The target is translation initiation factor IF-1 from Terriglobia: MNASEAERSAEATVVELLPSALVRVRLEGEHQLIAHLPSAQSANFVRLRVGDRVRVALSVQDRSRGRVLEVLAKG

The starting antibody Fv, numbered sequentially along each chain, is: VH: QVQLVQSGAEVKKPGASVKVSCKASGYTSTDNNLHWVRQAPGQGLEWMGETDSILRRTTYNEKFKGKATMTRDTSTSTAYMELSSLRSEDTAVYYCTIEFLNEPGFSYWGQGTLVTVSS VL: DIVMTQTPLSLSVTPGQPASISCRSSQSLLDDFGENALEWYLQKPGQSPKLLIYKASNRASGVPDRFSGSGSGTGFTLKISRVEAEDVGVYYCFQNLYIPATFGGGTKLEIK

Predicted starting complex, target first:
Amino acid sequence: MNASEAERSAEATVVELLPSALVRVRLEGEHQLIAHLPSAQSANFVRLRVGDRVRVALSVQDRSRGRVLEVLAKG
Amino acid sequence: QVQLVQSGAEVKKPGASVKVSCKASGYTSTDNNLHWVRQAPGQGLEWMGETDSILRRTTYNEKFKGKATMTRDTSTSTAYMELSSLRSEDTAVYYCTIEFLNEPGFSYWGQGTLVTVSS
Amino acid sequence: DIVMTQTPLSLSVTPGQPASISCRSSQSLLDDFGENALEWYLQKPGQSPKLLIYKASNRASGVPDRFSGSGSGTGFTLKISRVEAEDVGVYYCFQNLYIPATFGGGTKLEIK
């Protein structure tokens, strides 16, 4: 995670699991986005469930998309 | 039609402060990022910072931390940038510009506010 | 900070002739989705900047098709196939992938 990603990241809750290593998440302001899991195959990312808390970085070029940076808490 | 209308030109003495406003109209979405860009006379464009409506965060170019304070008043659709402890090198045209959520690029710009700092 | 280097610094073009402007970034501007986070702006004399190109090659709304962008990673080009008098101004490349966002130094286009 670089400094620019950290500045563009926020906590979110997983609200839907999607195909192809994607998840829909909701931020505190009700904004939702589709985030992809990183290529790292950690057990935490592979086993996400609805209700889990994650940190996501928003894409600069489309704020309806992002990347999961870490799992914060399992729901 | 989206419009950004900025406050008028200001002439200030060194040490003073100035607050530039940027009023947005013509759209109903609050999901946008508002940026500030400056241009010193005869010079290029320089990004100063942004207020992110989704992250609810202001991110500054480190060069302007302590100089600029950027805020937004959603009830009036107006953004503000306050410049403190003005010096002659702060003389520039200051632009506000908006970037919408799912489209990159600064598609709408204010007309610019000239701030002149002279003794 | 990402340095955006434009060449040439200025150019003078006969109306109807092509023009080409280069921009190089000190780091790759490819984002996580394989798209280039590179934009081009034109500032006409006495006016605010105007977006021409986003994602390196996509024209913004209302921009004539004589403008085209290309390139990837660290090297990008803006081309004007047939320069018109209304194209006079300063062209800037821009990145906002990394904080702080940075503009190139600008390329001034004049009519010969």

Every structure and every effect on binding described here is computed, not measured.

## VH 54 and VL 33

The first design mutates I to L at VH position 54 and F to Y at VL position 33, and is a far poorer predicted binder than the start. Originally, I54 in CDR-H2 rests against target H31 and R63, while F33 in CDR-L1 lies against target H36, S59, R65 and G66. The variant has no reliable pose. Altered branching or an added hydroxyl could disturb a close fit, but neither mutation can be singled out.

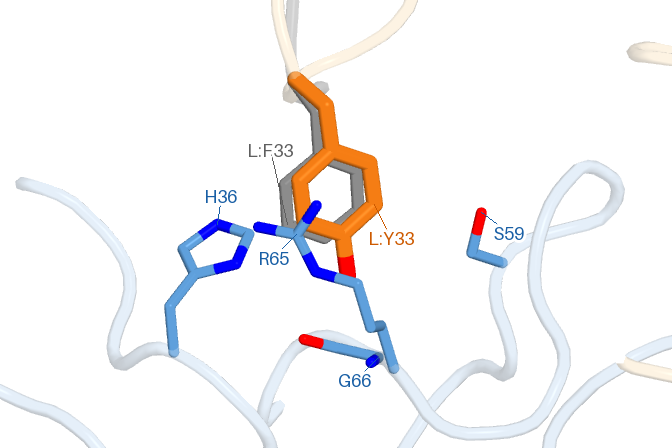
VL F to Y at position 33, overlaid on the earlier pose near target H36, S59, R65 and G66, with the old side chain gray, the new one orange and target residues blue. Throughout, dashed lines are the polar contacts of just the one model drawn; the description keeps to bonds found in a majority of the models.

## VL 36 and VL 99

Mutating N to L at VL position 36 and I to L at VL position 99 is predicted to be beneficial, and this design becomes the incumbent. Position 36 in CDR-L1 only grazes target Q61 with either side chain. In CDR-L3, L99 keeps isoleucine's backbone hydrogen bond to target S4 and its packing against S4, E7 and R8 of the target's helix. The unchanged contacts reveal neither the source of the gain nor which mutation supplies it.

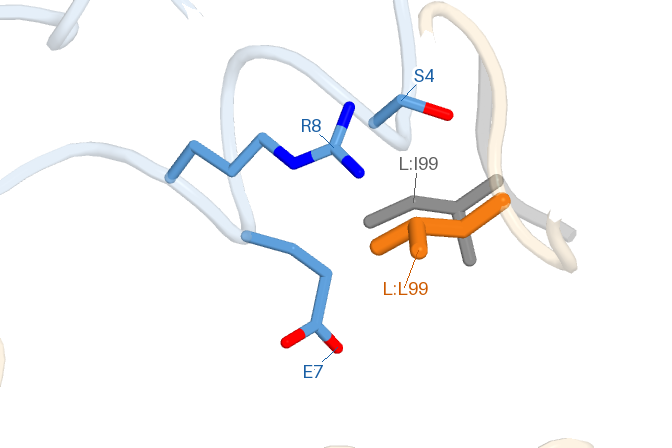
VL I to L at position 99, with target S4, E7 and R8.

## VL 99

With L to Y at VL position 99, the design comes out behind the incumbent in the prediction. Tyrosine still packs against target E7 and R8 and adds a hydrogen bond to R8, but gives up S4, which VL Y98 now touches. VH N33 loses its hydrogen bond to target R63, and VL N96 its packing against V60. The ring may be too bulky to sit here without shifting its neighbours.

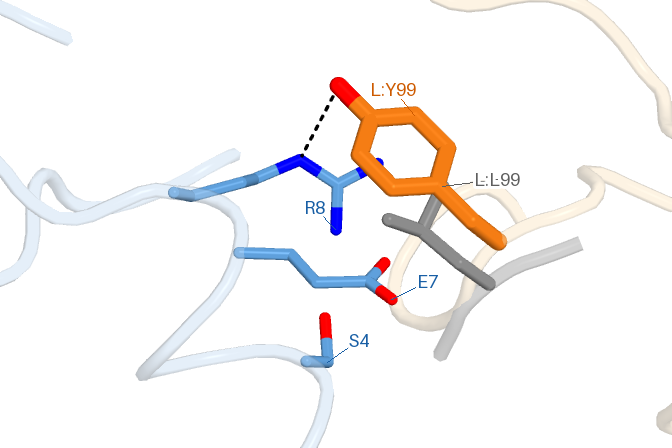
VL L to Y at position 99, beside target S4, E7 and R8.

## VH 54

The mutation of I to P at VH position 54 is predicted to be deleterious. Proline retains the contacts with target H31 and R63 and also reaches L58. Salt bridges form from VH E50 and E99 to target R63 and from VL E35 to target R65, while the hydrogen bond from VH N33 to R63 disappears. Proline's constrained backbone may reshape the site around R63 at a cost that the added ion pairs do not repay.

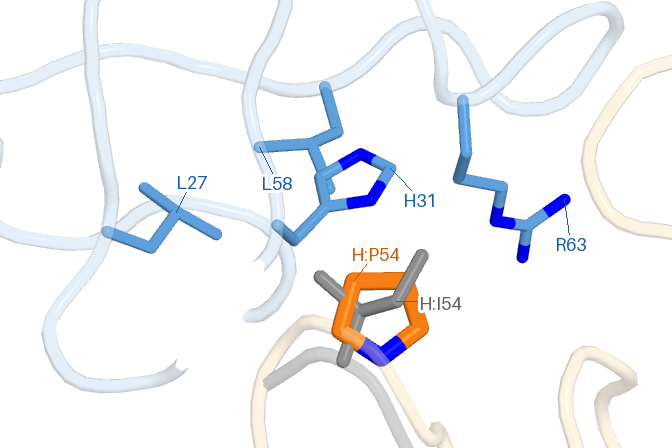
VH I to P at position 54, among target L27, H31, L58 and R63.

## VH 101

Changing L to Q at VH position 101 is neutral in the prediction, so the incumbent stays. Both residues at this CDR-H3 position pack against target R63 and form a backbone-to-backbone hydrogen bond with it. That bond needs no particular side chain, and glutamine's methylene groups can plausibly stand in for leucine's nonpolar surface.

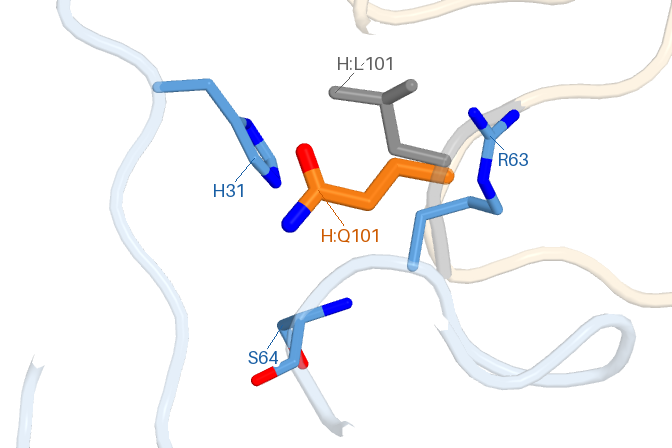
VH L to Q at position 101, with target H31, R63 and S64.

## VL 96

A design with N to S at VL position 96 is less likely to bind, by the model. Asparagine in CDR-L3 hydrogen-bonds to target R8 through both backbone and side chain, and packs against V60. Serine keeps only the backbone bond, and VH N33 again loses its bond to target R63. Although still polar, serine is probably too short to serve both R8 and V60.

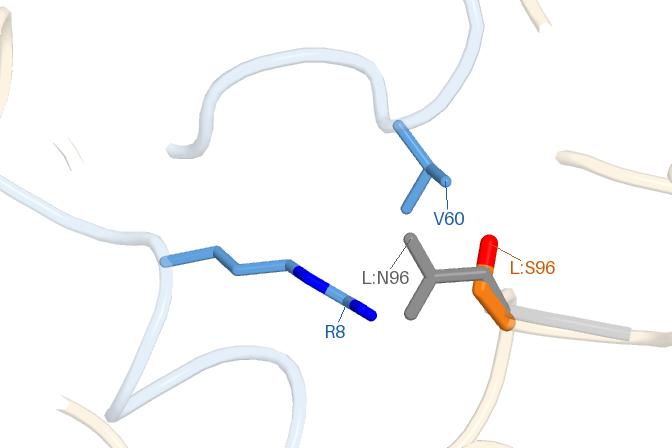
VL N to S at position 96, near target R8 and V60.

## VH 56

Mutating R to L at VH position 56 is predicted to be strongly deleterious. In the incumbent, this CDR-H2 arginine forms a salt bridge with target E28; with leucine, the model finds no dependable pose. Losing the ion pair may contribute, as may placing a hydrophobic group at a polar site, but without a pose the cause remains uncertain.

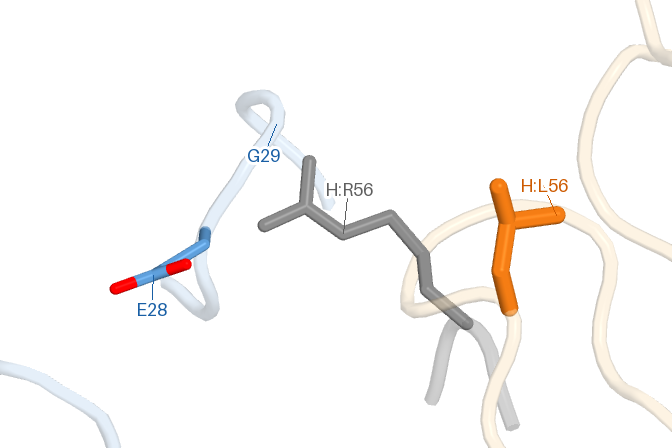
VH R to L at position 56, with target E28 and G29.

## VH 102

The design carrying N to K at VH position 102 comes out ahead in the prediction and takes over as the incumbent. Asparagine in CDR-H3 only brushes the target loop at D62, R63 and S64, whereas lysine packs against D62 and S64. Its longer chain seems to close a gap. The positive charge may also suit the acidic D62, although no salt bridge is seen.

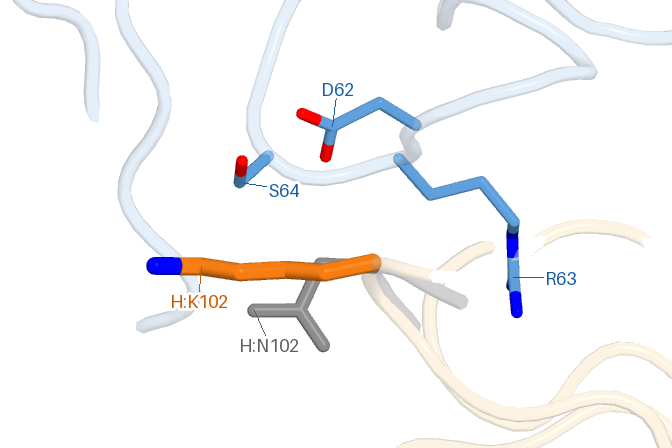
VH N to K at position 102, beside target D62, R63 and S64.

## VL 97, histidine

With L to H at VL position 97, the design is a poorer predicted binder than the incumbent. This CDR-L3 residue hydrogen-bonds to target R8 through its backbone before and after, and VH E50 gains a salt bridge to R8. These contacts do not account for the decline.

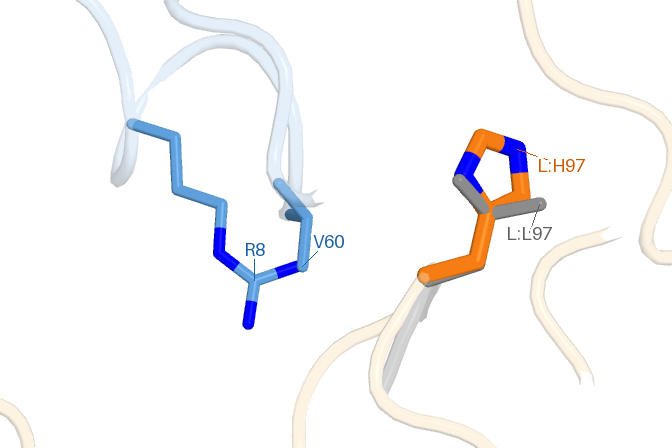
VL L to H at position 97, near target R8 and V60.

## VL 97, glutamate

Mutating L to E at VL position 97 leaves predicted binding about level, and the incumbent keeps its leucine. The backbone bond to target R8 persists, while VL D31 loses its hydrogen bond to target Q61. Glutamate forms no salt bridge with R8, a reminder that opposite charges on neighbouring residues do not necessarily pair.

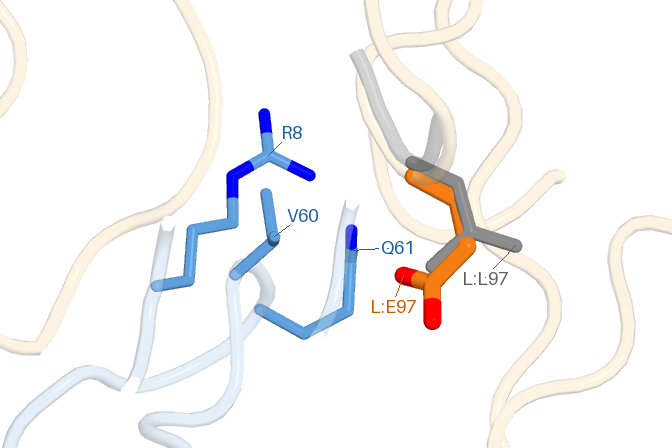
VL L to E at position 97, with target R8, V60 and Q61.

## VH 104

The mutation of P to R at VH position 104 puts the design behind in the prediction. Arginine preserves proline's packing against target Q61 and adds a hydrogen bond to the backbone of V60, but VH K102 loses contact with target S64. Proline may help hold CDR-H3 in shape, a service that a flexible residue's extra bond would not replace.

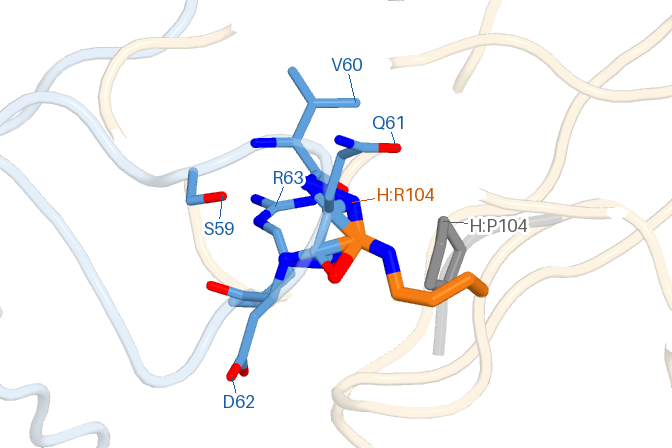
VH P to R at position 104, along the target loop from S59 to R63.

## VH 55 and VH 56

Combining L to F at VH position 55 with R to W at VH position 56 makes the design less likely to bind, by the model. Phenylalanine extends leucine's packing against target R8 and L58 to S9, A10 and L27. Tryptophan finds no stable partner, though R56 itself only skims target E28 and G29 in this incumbent, so its earlier salt bridge seems not to be a fixture.

Target R63 gains a salt bridge with VH E99 but loses its hydrogen bond with VH N33, its salt bridge with VH D52 and its packing with VH I54. The aromatic pair may displace CDR-H2 from R63, but their separate effects are unknown.

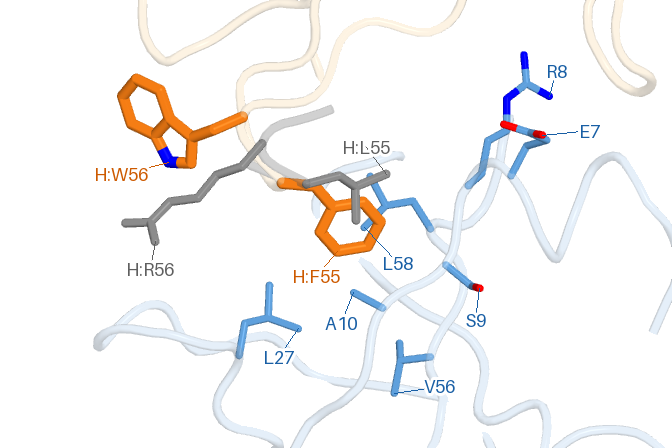
VH L to F at position 55 and R to W at position 56, with target residues including R8, S9, A10, L27 and L58.

## VH 99

Changing E to Q at VH position 99 yields a better predicted binder, which becomes the incumbent. Glutamate in CDR-H3 hardly reaches target V60, whereas glutamine hydrogen-bonds to its backbone. The two are nearly the same size, but an amide can donate a hydrogen bond to a carbonyl and a charged carboxylate cannot. The mutation may also avoid burying a poorly compensated charge.

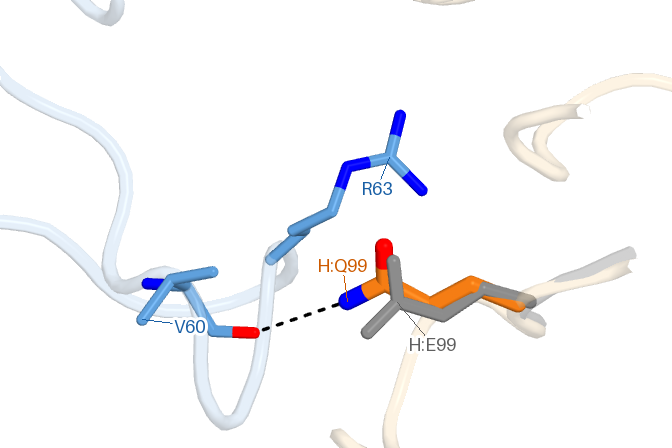
VH E to Q at position 99, near target V60 and R63.

## VH 54 and VL 55

Together, I to L at VH position 54 and K to S at VL position 55 are predicted to be deleterious. L54 adds target L27 and R63 to isoleucine's contacts with H31 and L58. In CDR-L2, S55 replaces lysine's packing against target Q61 with a hydrogen bond and removes a positive charge near target R65. VH E50 also gains a salt bridge to target R8.

Yet VH N33 loses both its hydrogen bond and its packing with target R63, which may outweigh these gains. Neither mutation is isolated, though L54 is evidently compatible with a pose in this background.

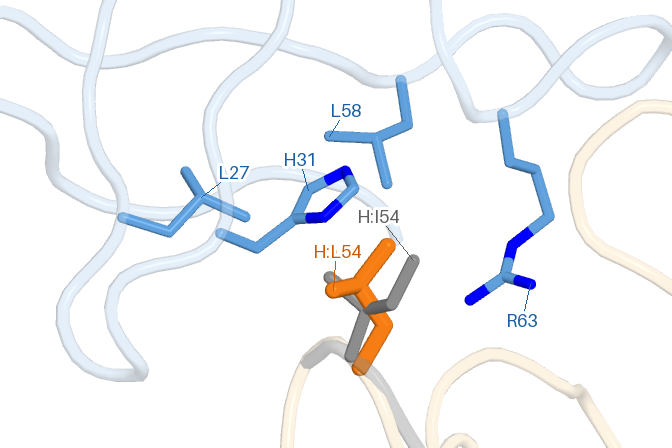
VH I to L at position 54, among target L27, H31, L58 and R63.

## VL 31 and VL 98

The design with D to Q at VL position 31 and Y to T at VL position 98 comes out far behind in the prediction. D31 in CDR-L1 hydrogen-bonds to target Q61, whereas glutamine merely grazes S59, V60 and Q61. Position 98 in CDR-L3 makes only glancing contact with target S4 and R8 either way.

VL D32 trades its packing against target R67 and its proximity to E5 for packing and a hydrogen bond with H36. VH E50 pairs with target R8, and VH N33 loses its bond to R63. This wider rearrangement, which either mutation could drive, probably matters more than the Q61 bond, whose loss is tolerated with E at VL position 97.

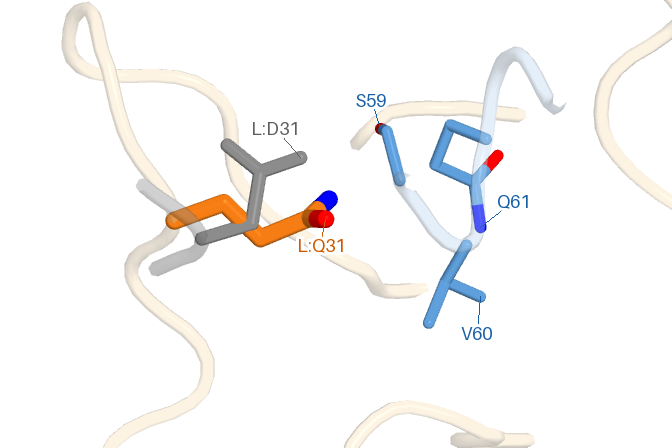
VL D to Q at position 31, beside target S59, V60 and Q61.

## What the target wants

The best design carries N to L at position 36 and I to L at position 99 in VL, with E to Q at position 99 and N to K at position 102 in VH. It is a far better predicted binder than the start, with a confidently modelled interface.

Its sequence is: VH: QVQLVQSGAEVKKPGASVKVSCKASGYTSTDNNLHWVRQAPGQGLEWMGETDSILRRTTYNEKFKGKATMTRDTSTSTAYMELSSLRSEDTAVYYCTIQFLKEPGFSYWGQGTLVTVSS VL: DIVMTQTPLSLSVTPGQPASISCRSSQSLLDDFGELALEWYLQKPGQSPKLLIYKASNRASGVPDRFSGSGSGTGFTLKISRVEAEDVGVYYCFQNLYLPATFGGGTKLEIK

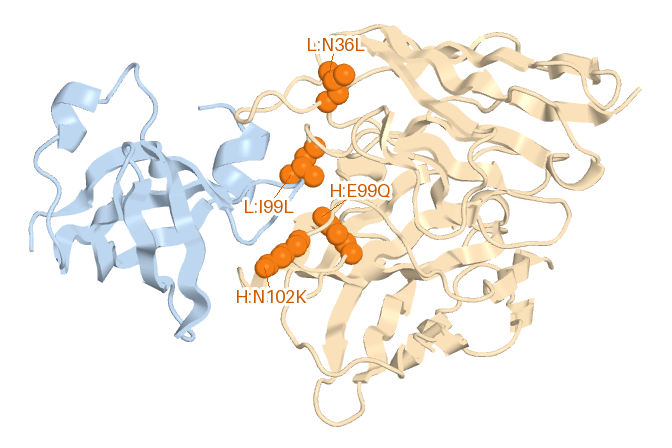
The final complex, with the target pale blue, the binder pale orange and the side chains that differ from the start as orange spheres.

The predictions favor a precise fit around the target loop from V60 to S64. Target R63 is held by VH N33, VH D52 and the backbones of VH D31 and L101, and the N33 hydrogen bond vanishes in many designs that fall behind. Along this loop, the model prefers a neutral amide at VH 99, a long lysine at VH 102 and proline at VH 104.

At the target's helix, the predictions favor asparagine over serine at VL 96 and an aliphatic residue over tyrosine at VL 99, while VH R57 bonds to the backbone of target E7 and S9. They also support keeping I54, L55 and R56 in VH and D31 and F33 in VL, although most of that evidence comes from paired mutations. VH 101 tolerates glutamine, and VL 97 accepts glutamate but fares worse with histidine.

By the model, the changes to avoid are proline at VH 54, leucine at VH 56, and extra bulk that wins local contacts while disturbing those around target R63.